Fitting a minibinder to a YdhG-like protein

How can a small helical protein cover exposed aromatic rings while also satisfying the lysines, arginines and backbone groups around them? That is the problem posed by this site on a YdhG-like domain-containing protein from Alphaproteobacteria. All structures and binding effects here are computed, not measured.

Target sequence: MLRDFPVLFETLKTLMLNAAPNMAVETASDGCLTVKTRWIEARTGEPAWFGWIAIKKSYVAYHLLPLYSLPELNALVPASLEKKRQGKTCFAFKKADEALLEDLRALTLDLAEKEADLRAAIGQVSPILRS

The starting binder, 83 residues long: QDFNSFSEKEKIFLLEKLIELYRSFSEALKNGESLKKVYKALEDKHMDELFSKQSDPSFKSSVIVEFMFLLDDAFDEFVELAN

A model of the two together, with the target as the first chain:
Amino acid sequence: MLRDFPVLFETLKTLMLNAAPNMAVETASDGCLTVKTRWIEARTGEPAWFGWIAIKKSYVAYHLLPLYSLPELNALVPASLEKKRQGKTCFAFKKADEALLEDLRALTLDLAEKEADLRAAIGQVSPILRS
Amino acid sequence: QDFNSFSEKEKIFLLEKLIELYRSFSEALKNGESLKKVYKALEDKHMDELFSKQSDPSFKSSVIVEFMFLLDDAFDEFVELAN
Repeated sequence: MLRDFPVLFETLKTLMLNAAPNMAVETASDGCLTVKTRWIEARTGEPAWFGWIAIKKSYVAYHLLPLYSLPELNALVPASLEKKRQGKTCFAFKKADEALLEDLRALTLDLAEKEADLRAAIGQVSPILRS
Repeated sequence: QDFNSFSEKEKIFLLEKLIELYRSFSEALKNGESLKKVYKALEDKHMDELFSKQSDPSFKSSVIVEFMFLLDDAFDEFVELAN
């Protein structure tokens, strides 16, 4: 079966990196991208995770960790992306859909900008991240 | 993500999680439960535990990402089986 997942992956990778330019790439390989923030979690002494993208057999997974660790940010997720939501952090894409990708870009940008401000203002929203 | 870069303790933890993931999805398939609902329940159950382990110096923070890779892979496998 012909699938354009490598092309879709590169599209999503470019989208995440352009929407969140202040993040740090932890790994980048064929079909896998993992991305950390530039701020340090007090608990670990390491940069917090931001997101990751991976090719799977039947979809490309796009993960945004702030949707789990900062639950207030879920208010930013539009209905269009909720249809692609597989889990708290995961959106599953099978094809490039320009309108959905623009919504995803906007969400990624909003999370990248608001996560740092929210963490500073409320001292971390996740009990795991506050210790 | 290179699984071989994890310590023996981390590998055992991840493999035990993988077994639980497959058991949970298999049970869901047998009972006609939503695989997506089970995915979300597994994510909730294990992400809290994994975040708590970030303060344990024997567990790298990349274990969280690897768990999510395993969850995605297991889910994908069972979605194919349900078709």

The binder meets the target with its second and third helices. Each round makes substitutions in the parent sequence, the best binder so far, and is judged against it.

1. Can a shorter acid serve, as in E43D? Binder E43, in helix 2, lies against target G87 and K88 and hydrogen-bonds to the K88 backbone and T89. The substitution is expected to reduce affinity sharply, and no reliable binding pose emerges. Aspartate keeps the charge but probably cannot reach this loop.

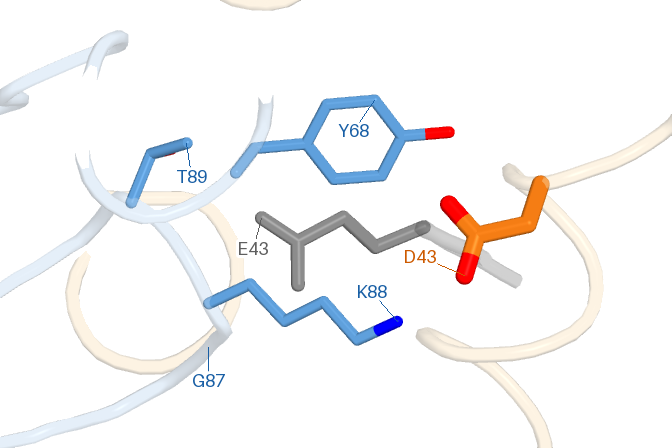
E43D, overlaid on the parent's pose near target G87, K88 and T89, with the old side chain gray, the new one orange and target residues blue. Throughout, dashed lines are the polar contacts of just the one model drawn; the description keeps to bonds found in a majority of the models.

2. What does S52M do in helix 2, where the serine only grazes target R43? It is expected to reduce affinity. Methionine brushes target R43 and L129, perhaps leaving a greasy side chain exposed for little return.

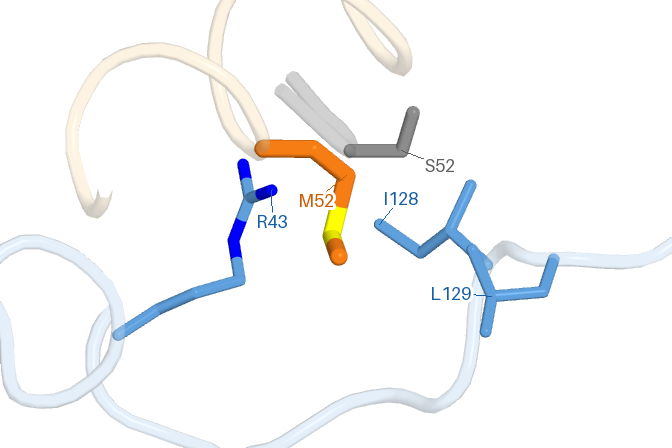
S52M beside target R43, I128 and L129.

3. Could a hydrophobic residue, through E43I, take over the glutamate's place on the target's G87–T89 loop? A large loss of affinity is predicted, with no dependable pose. Isoleucine has no side-chain hydrogen bonds to offer; together with round 1, this suggests that both reach and polarity matter.

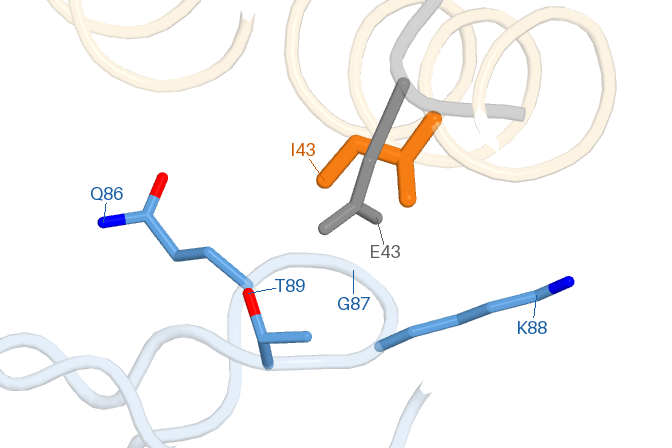
E43I near target Q86, G87, K88 and T89.

4. What happens when D73S replaces the helix 3 aspartate that forms a salt bridge with target K56? Expected affinity falls. Serine still hydrogen-bonds to K56, but binder E77 also loses its salt bridge to target K57. These neighboring lysines appear to favor charged partners.

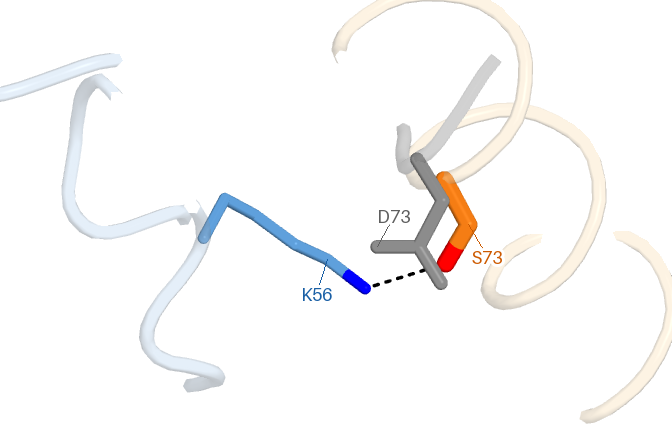
D73S beside target K56.

5. How do D48Y and F51H fare in helix 2? Binder D48 hydrogen-bonds to target Y68, while F51 rests on target L65 and Y68 and bonds to R43 through a backbone interaction. The pair is expected to reduce affinity. Y48 finds no lasting partner and H51 only skims Y68, so a looser hold on that tyrosine may outweigh new contacts elsewhere.

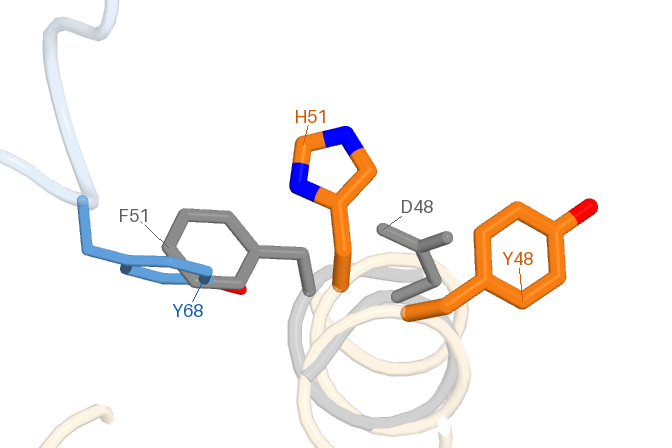
F51H and D48Y near target Y68, with the old binder overlaid on the new pose.

6. What about S62L with D72N in helix 3? Binder S62 grazes target W49; D72 lies against target K56 and hydrogen-bonds to Y59 and H63. Predicted affinity drops steeply, and the binder cannot be placed reliably. Lost charge or added bulk could be responsible, and this round cannot separate them.

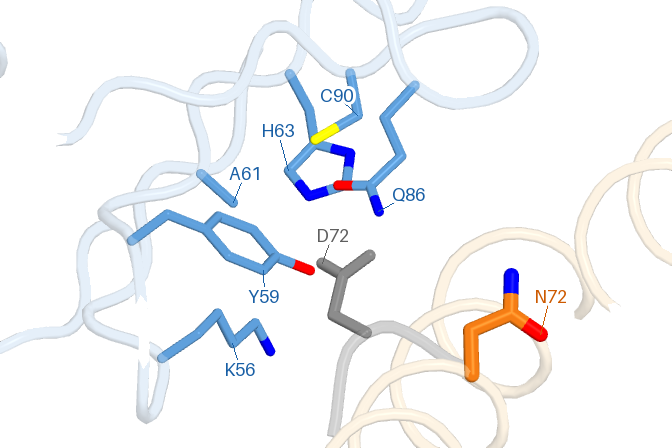
D72N among target K56, Y59, H63 and Q86.

7. What follows from Q54M, D76S and N83D together? Binder Q54, in helix 2, contacts target E41 and T44; D76, in helix 3, hydrogen-bonds into the target's K57–S58 turn; terminal N83 has no regular partner. The combination is expected to enhance affinity and becomes the parent sequence. S76 preserves the aspartate's contacts, while M54 and D83 make no steady ones. Binder D72 gains a hydrogen bond to target Y59 and E80 settles against target K57, hinting at a closer fit, though no single substitution can be credited.

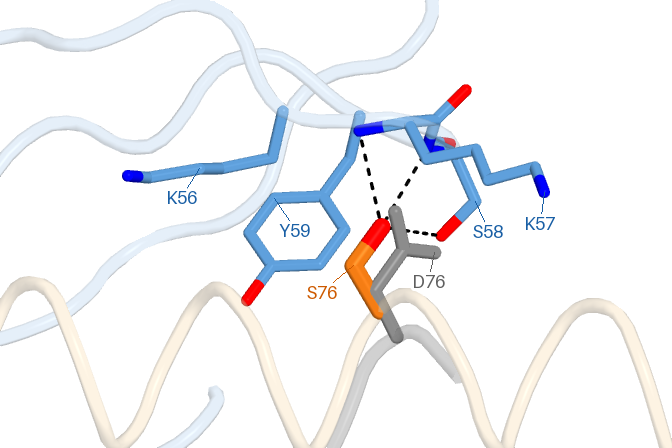
D76S beside target K56, K57, S58 and Y59.

8. How does helix 3 respond to S61W, F69V and E80L? Binder S61 hydrogen-bonds to target W49, F69 covers target C32, T34, W52 and A54, and E80 pairs with target R3. The set is expected to reduce affinity greatly, leaving no credible pose. Crowding at 61, reshaping at 69 and a lost charge at 80 are all possible causes.

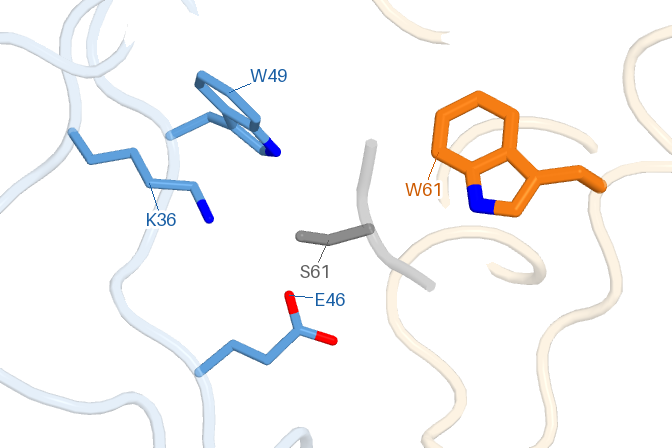
S61W, overlaid on the parent's pose near target K36, E46 and W49.

9. Do K60P and S62A matter, when binder K60, in the loop before helix 3, has no steady partner and S62 merely grazes target W49? They are expected to reduce affinity severely. P60 meets target R43, A62 still grazes W49, and binder E43 loses its bond to the target's T89 backbone. The local contacts explain little; proline may distort the approach to the helix.

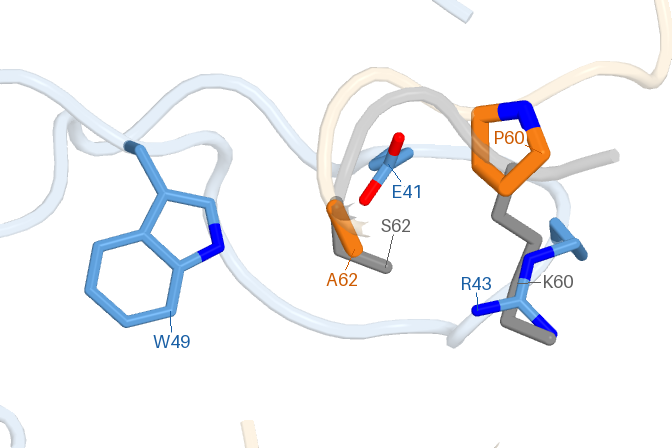
S62A and K60P near target E41, R43 and W49, with the old binder overlaid on the new pose.

10. What comes of K36E, D72T and E77W? Binder K36, in helix 2, bonds to the target's R85 backbone, D72 bonds to target Y59 and H63, and E77, in helix 3, pairs with target K57. Much weaker binding is predicted. E36 and T72 make only glancing contacts, and W77 leans on K57 without a salt bridge. The combined loss of polar interactions is a plausible cause.

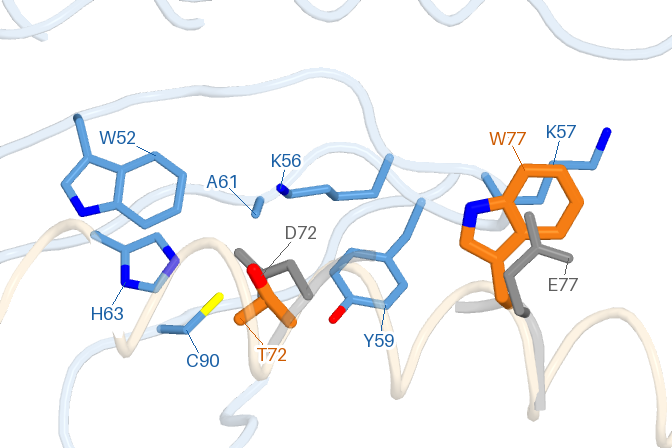
D72T and E77W near target K56, K57, Y59 and H63.

11. Can E43Y and D72L stand in for the acids facing the target's G87–T89 loop and its Y59 and H63? They are expected to reduce affinity heavily, and no trustworthy pose results. Each helix gives up a carboxylate, which added hydrophobic surface apparently cannot replace.

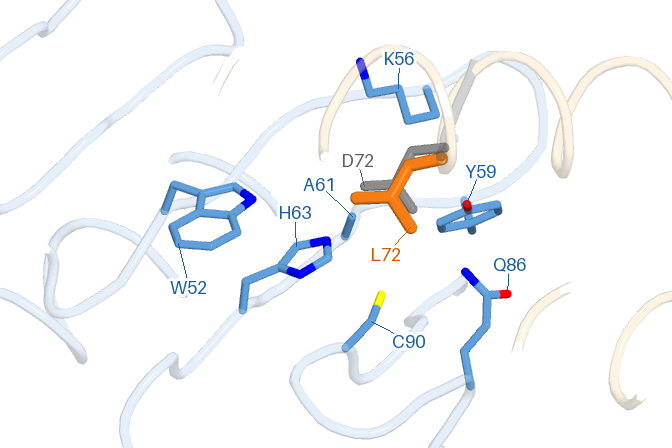
D72L, overlaid on the parent's pose among target W52, K56, Y59 and H63.

12. And E43R, F51A and M68L? Binder E43 holds the target loop around K88, F51 covers target L65 and Y68, and M68, in helix 3, lies on target W52 and H63. The predicted loss is large, with no settled pose. Placing arginine beside a lysine and removing an aromatic ring could both contribute.

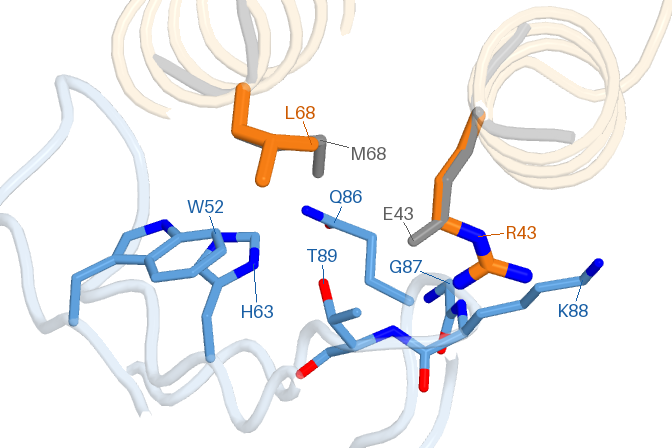
E43R and M68L, overlaid on the parent's pose near target W52, H63, K88 and T89.

13. What is the effect of M47Y, V65L and S76D? Binder M47, in helix 2, touches target Y68; V65, in helix 3, touches target W49 and W52; S76 bonds into the target's K57–S58 turn. Expected affinity declines sharply. Y47 and L65 reach more of the target and D76 keeps the serine's contacts, but binder S61 and D72 lose hydrogen bonds to target W49 and Y59. The extra bulk may shift the helices.

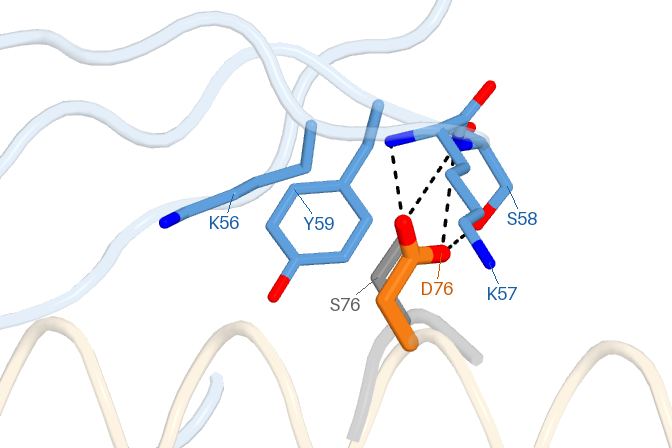
S76D beside target K56, K57, S58 and Y59.

14. What does D72N do alone, where the aspartate meets target K56, Y59 and H63? It is expected to reduce affinity. Asparagine keeps K56 and Y59 but loses the bond to H63, and binder E43 and D48 lose hydrogen bonds too. As the shapes are so similar, the carboxylate itself probably matters.

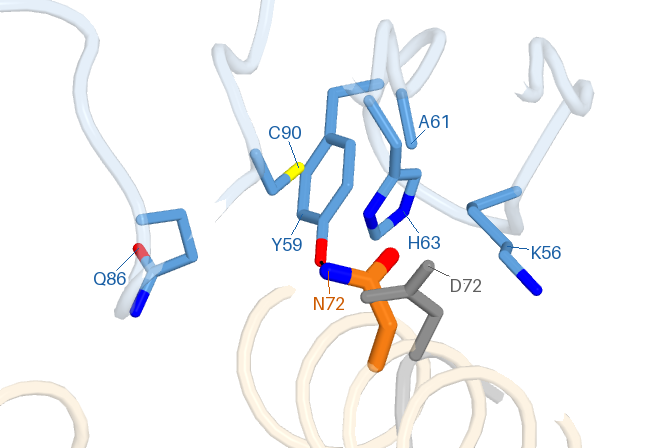
D72N among target K56, Y59, H63 and Q86.

15. How do K36L and F51Y change helix 2, where the lysine bonds to the target's R85 backbone and the phenylalanine covers target L65 and Y68? The pair is expected to enhance affinity and is carried forward. L36 rests on target Q86, Y51 contacts target R43 and Y68 with a backbone hydrogen bond to R43, and binder D72 gains a bond to Q86. Tyrosine plausibly suits a spot that is both aromatic and polar.

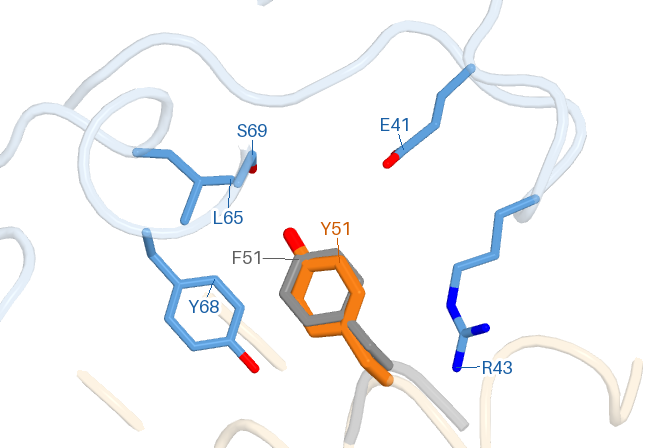
F51Y near target E41, R43, L65 and Y68.

16. What if Y51F removes the hydroxyl from the ring lying against target R43 and Y68? Predicted affinity goes down. Phenylalanine keeps Y68 but loses R43, and binder D72 loses its bond to target Q86. With L36 still present, this shows that the tyrosine contributes in its own right, perhaps by engaging the arginine.

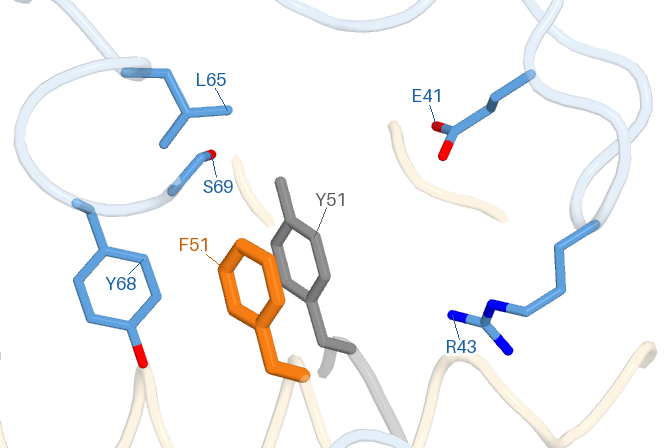
Y51F near target E41, R43, L65 and Y68.

17. Does the answer change if Y51F, facing target R43 and Y68, comes with M68L, facing target W52 and H63? This pair is also expected to reduce affinity. F51 again loses R43, and L68 touches W52 but not H63. Branched leucine may lack methionine's reach, although Y51F could account for the decline alone.

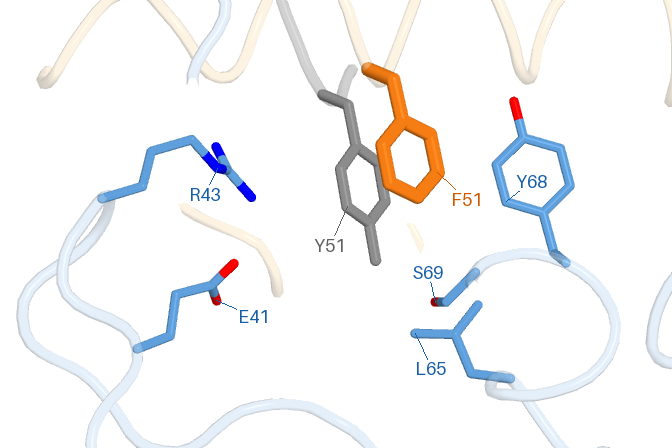
Y51F beside target R43, L65, Y68 and S69.

18. What happens when F69N puts a small amide in place of the helix 3 ring covering target C32, W52 and A54? It is expected to enhance affinity, giving a new parent sequence. N69 only brushes target W52, A54 and K56, and binder D72 and D73 shed some contacts. The contacts do not explain the gain; possibly the ring fitted awkwardly.

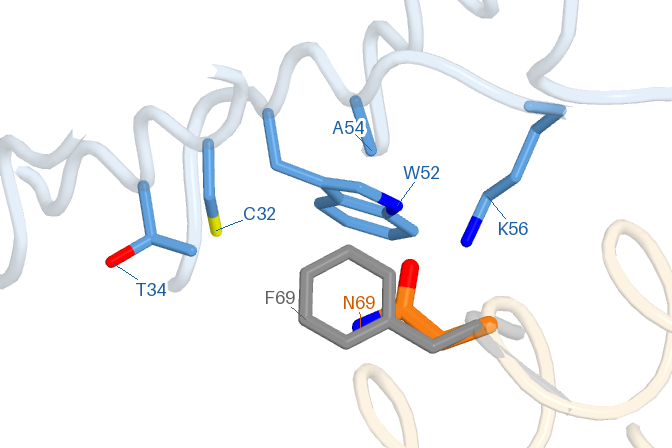
F69N near target C32, T34, W52, A54 and K56.

19. How do D44W, Y51E and N69E fare? Binder D44, in helix 2, forms a salt bridge with target K88, Y51 lies on target R43 and Y68, and N69 skims target W52, A54 and K56. They are expected to reduce affinity greatly. W44 rests on K88, E51 makes a backbone bond to Y68, and E69 bonds to W52 and pairs with K56. These gains apparently cannot offset losing the ring at 51, the acid at 44 and hydrogen bonds from binder D48 and S61.

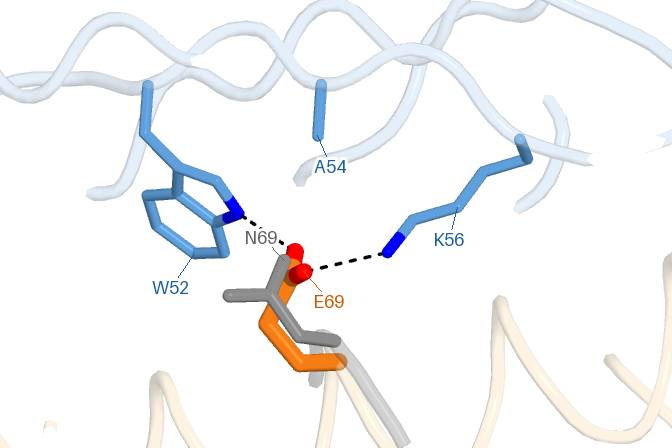
N69E beside target W52, A54 and K56.

The best design is the one from round 18, carrying K36L, F51Y, Q54M, F69N, D76S and N83D. It is predicted to bind far better than the start, with a confidently modelled interface.

Final sequence: QDFNSFSEKEKIFLLEKLIELYRSFSEALKNGESLLKVYKALEDKHMDELYSKMSDPSFKSSVIVEFMNLLDDAFSEFVELAD

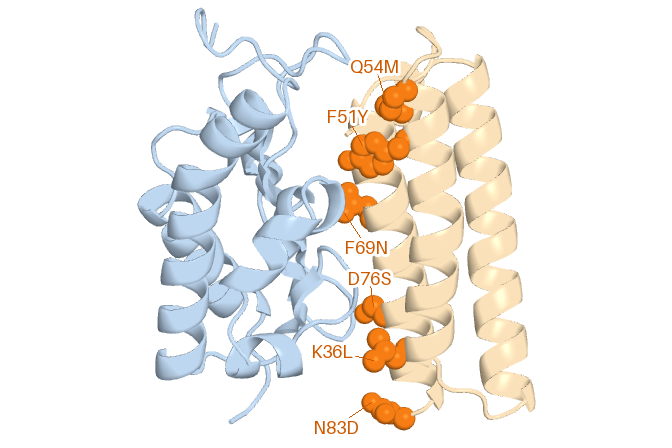
The final complex, with the target pale blue, the binder pale orange and side chains that differ from the start as orange spheres.

What, then, does this target want? The predictions favor acids at specific binder positions: glutamate at 43 for the target's G87–T89 loop, aspartate at 72 for its Y59 and H63, and aspartate at 73 for its K56. With less direct evidence, they support keeping binder D44, E77 and E80 opposite target K88, K57 and R3, and binder D48, S61 and S76 as hydrogen-bond partners.

Over the target's rings, they favor tyrosine at binder position 51, alongside the moderately sized M47, V65 and M68, while at 69 asparagine is preferred to phenylalanine. They argue against shortening E43, neutralizing the key acids or putting methionine at 52. Proline at 60 and extra bulk at 47, 61 or 65 are also suspect, though these were tried only in combination.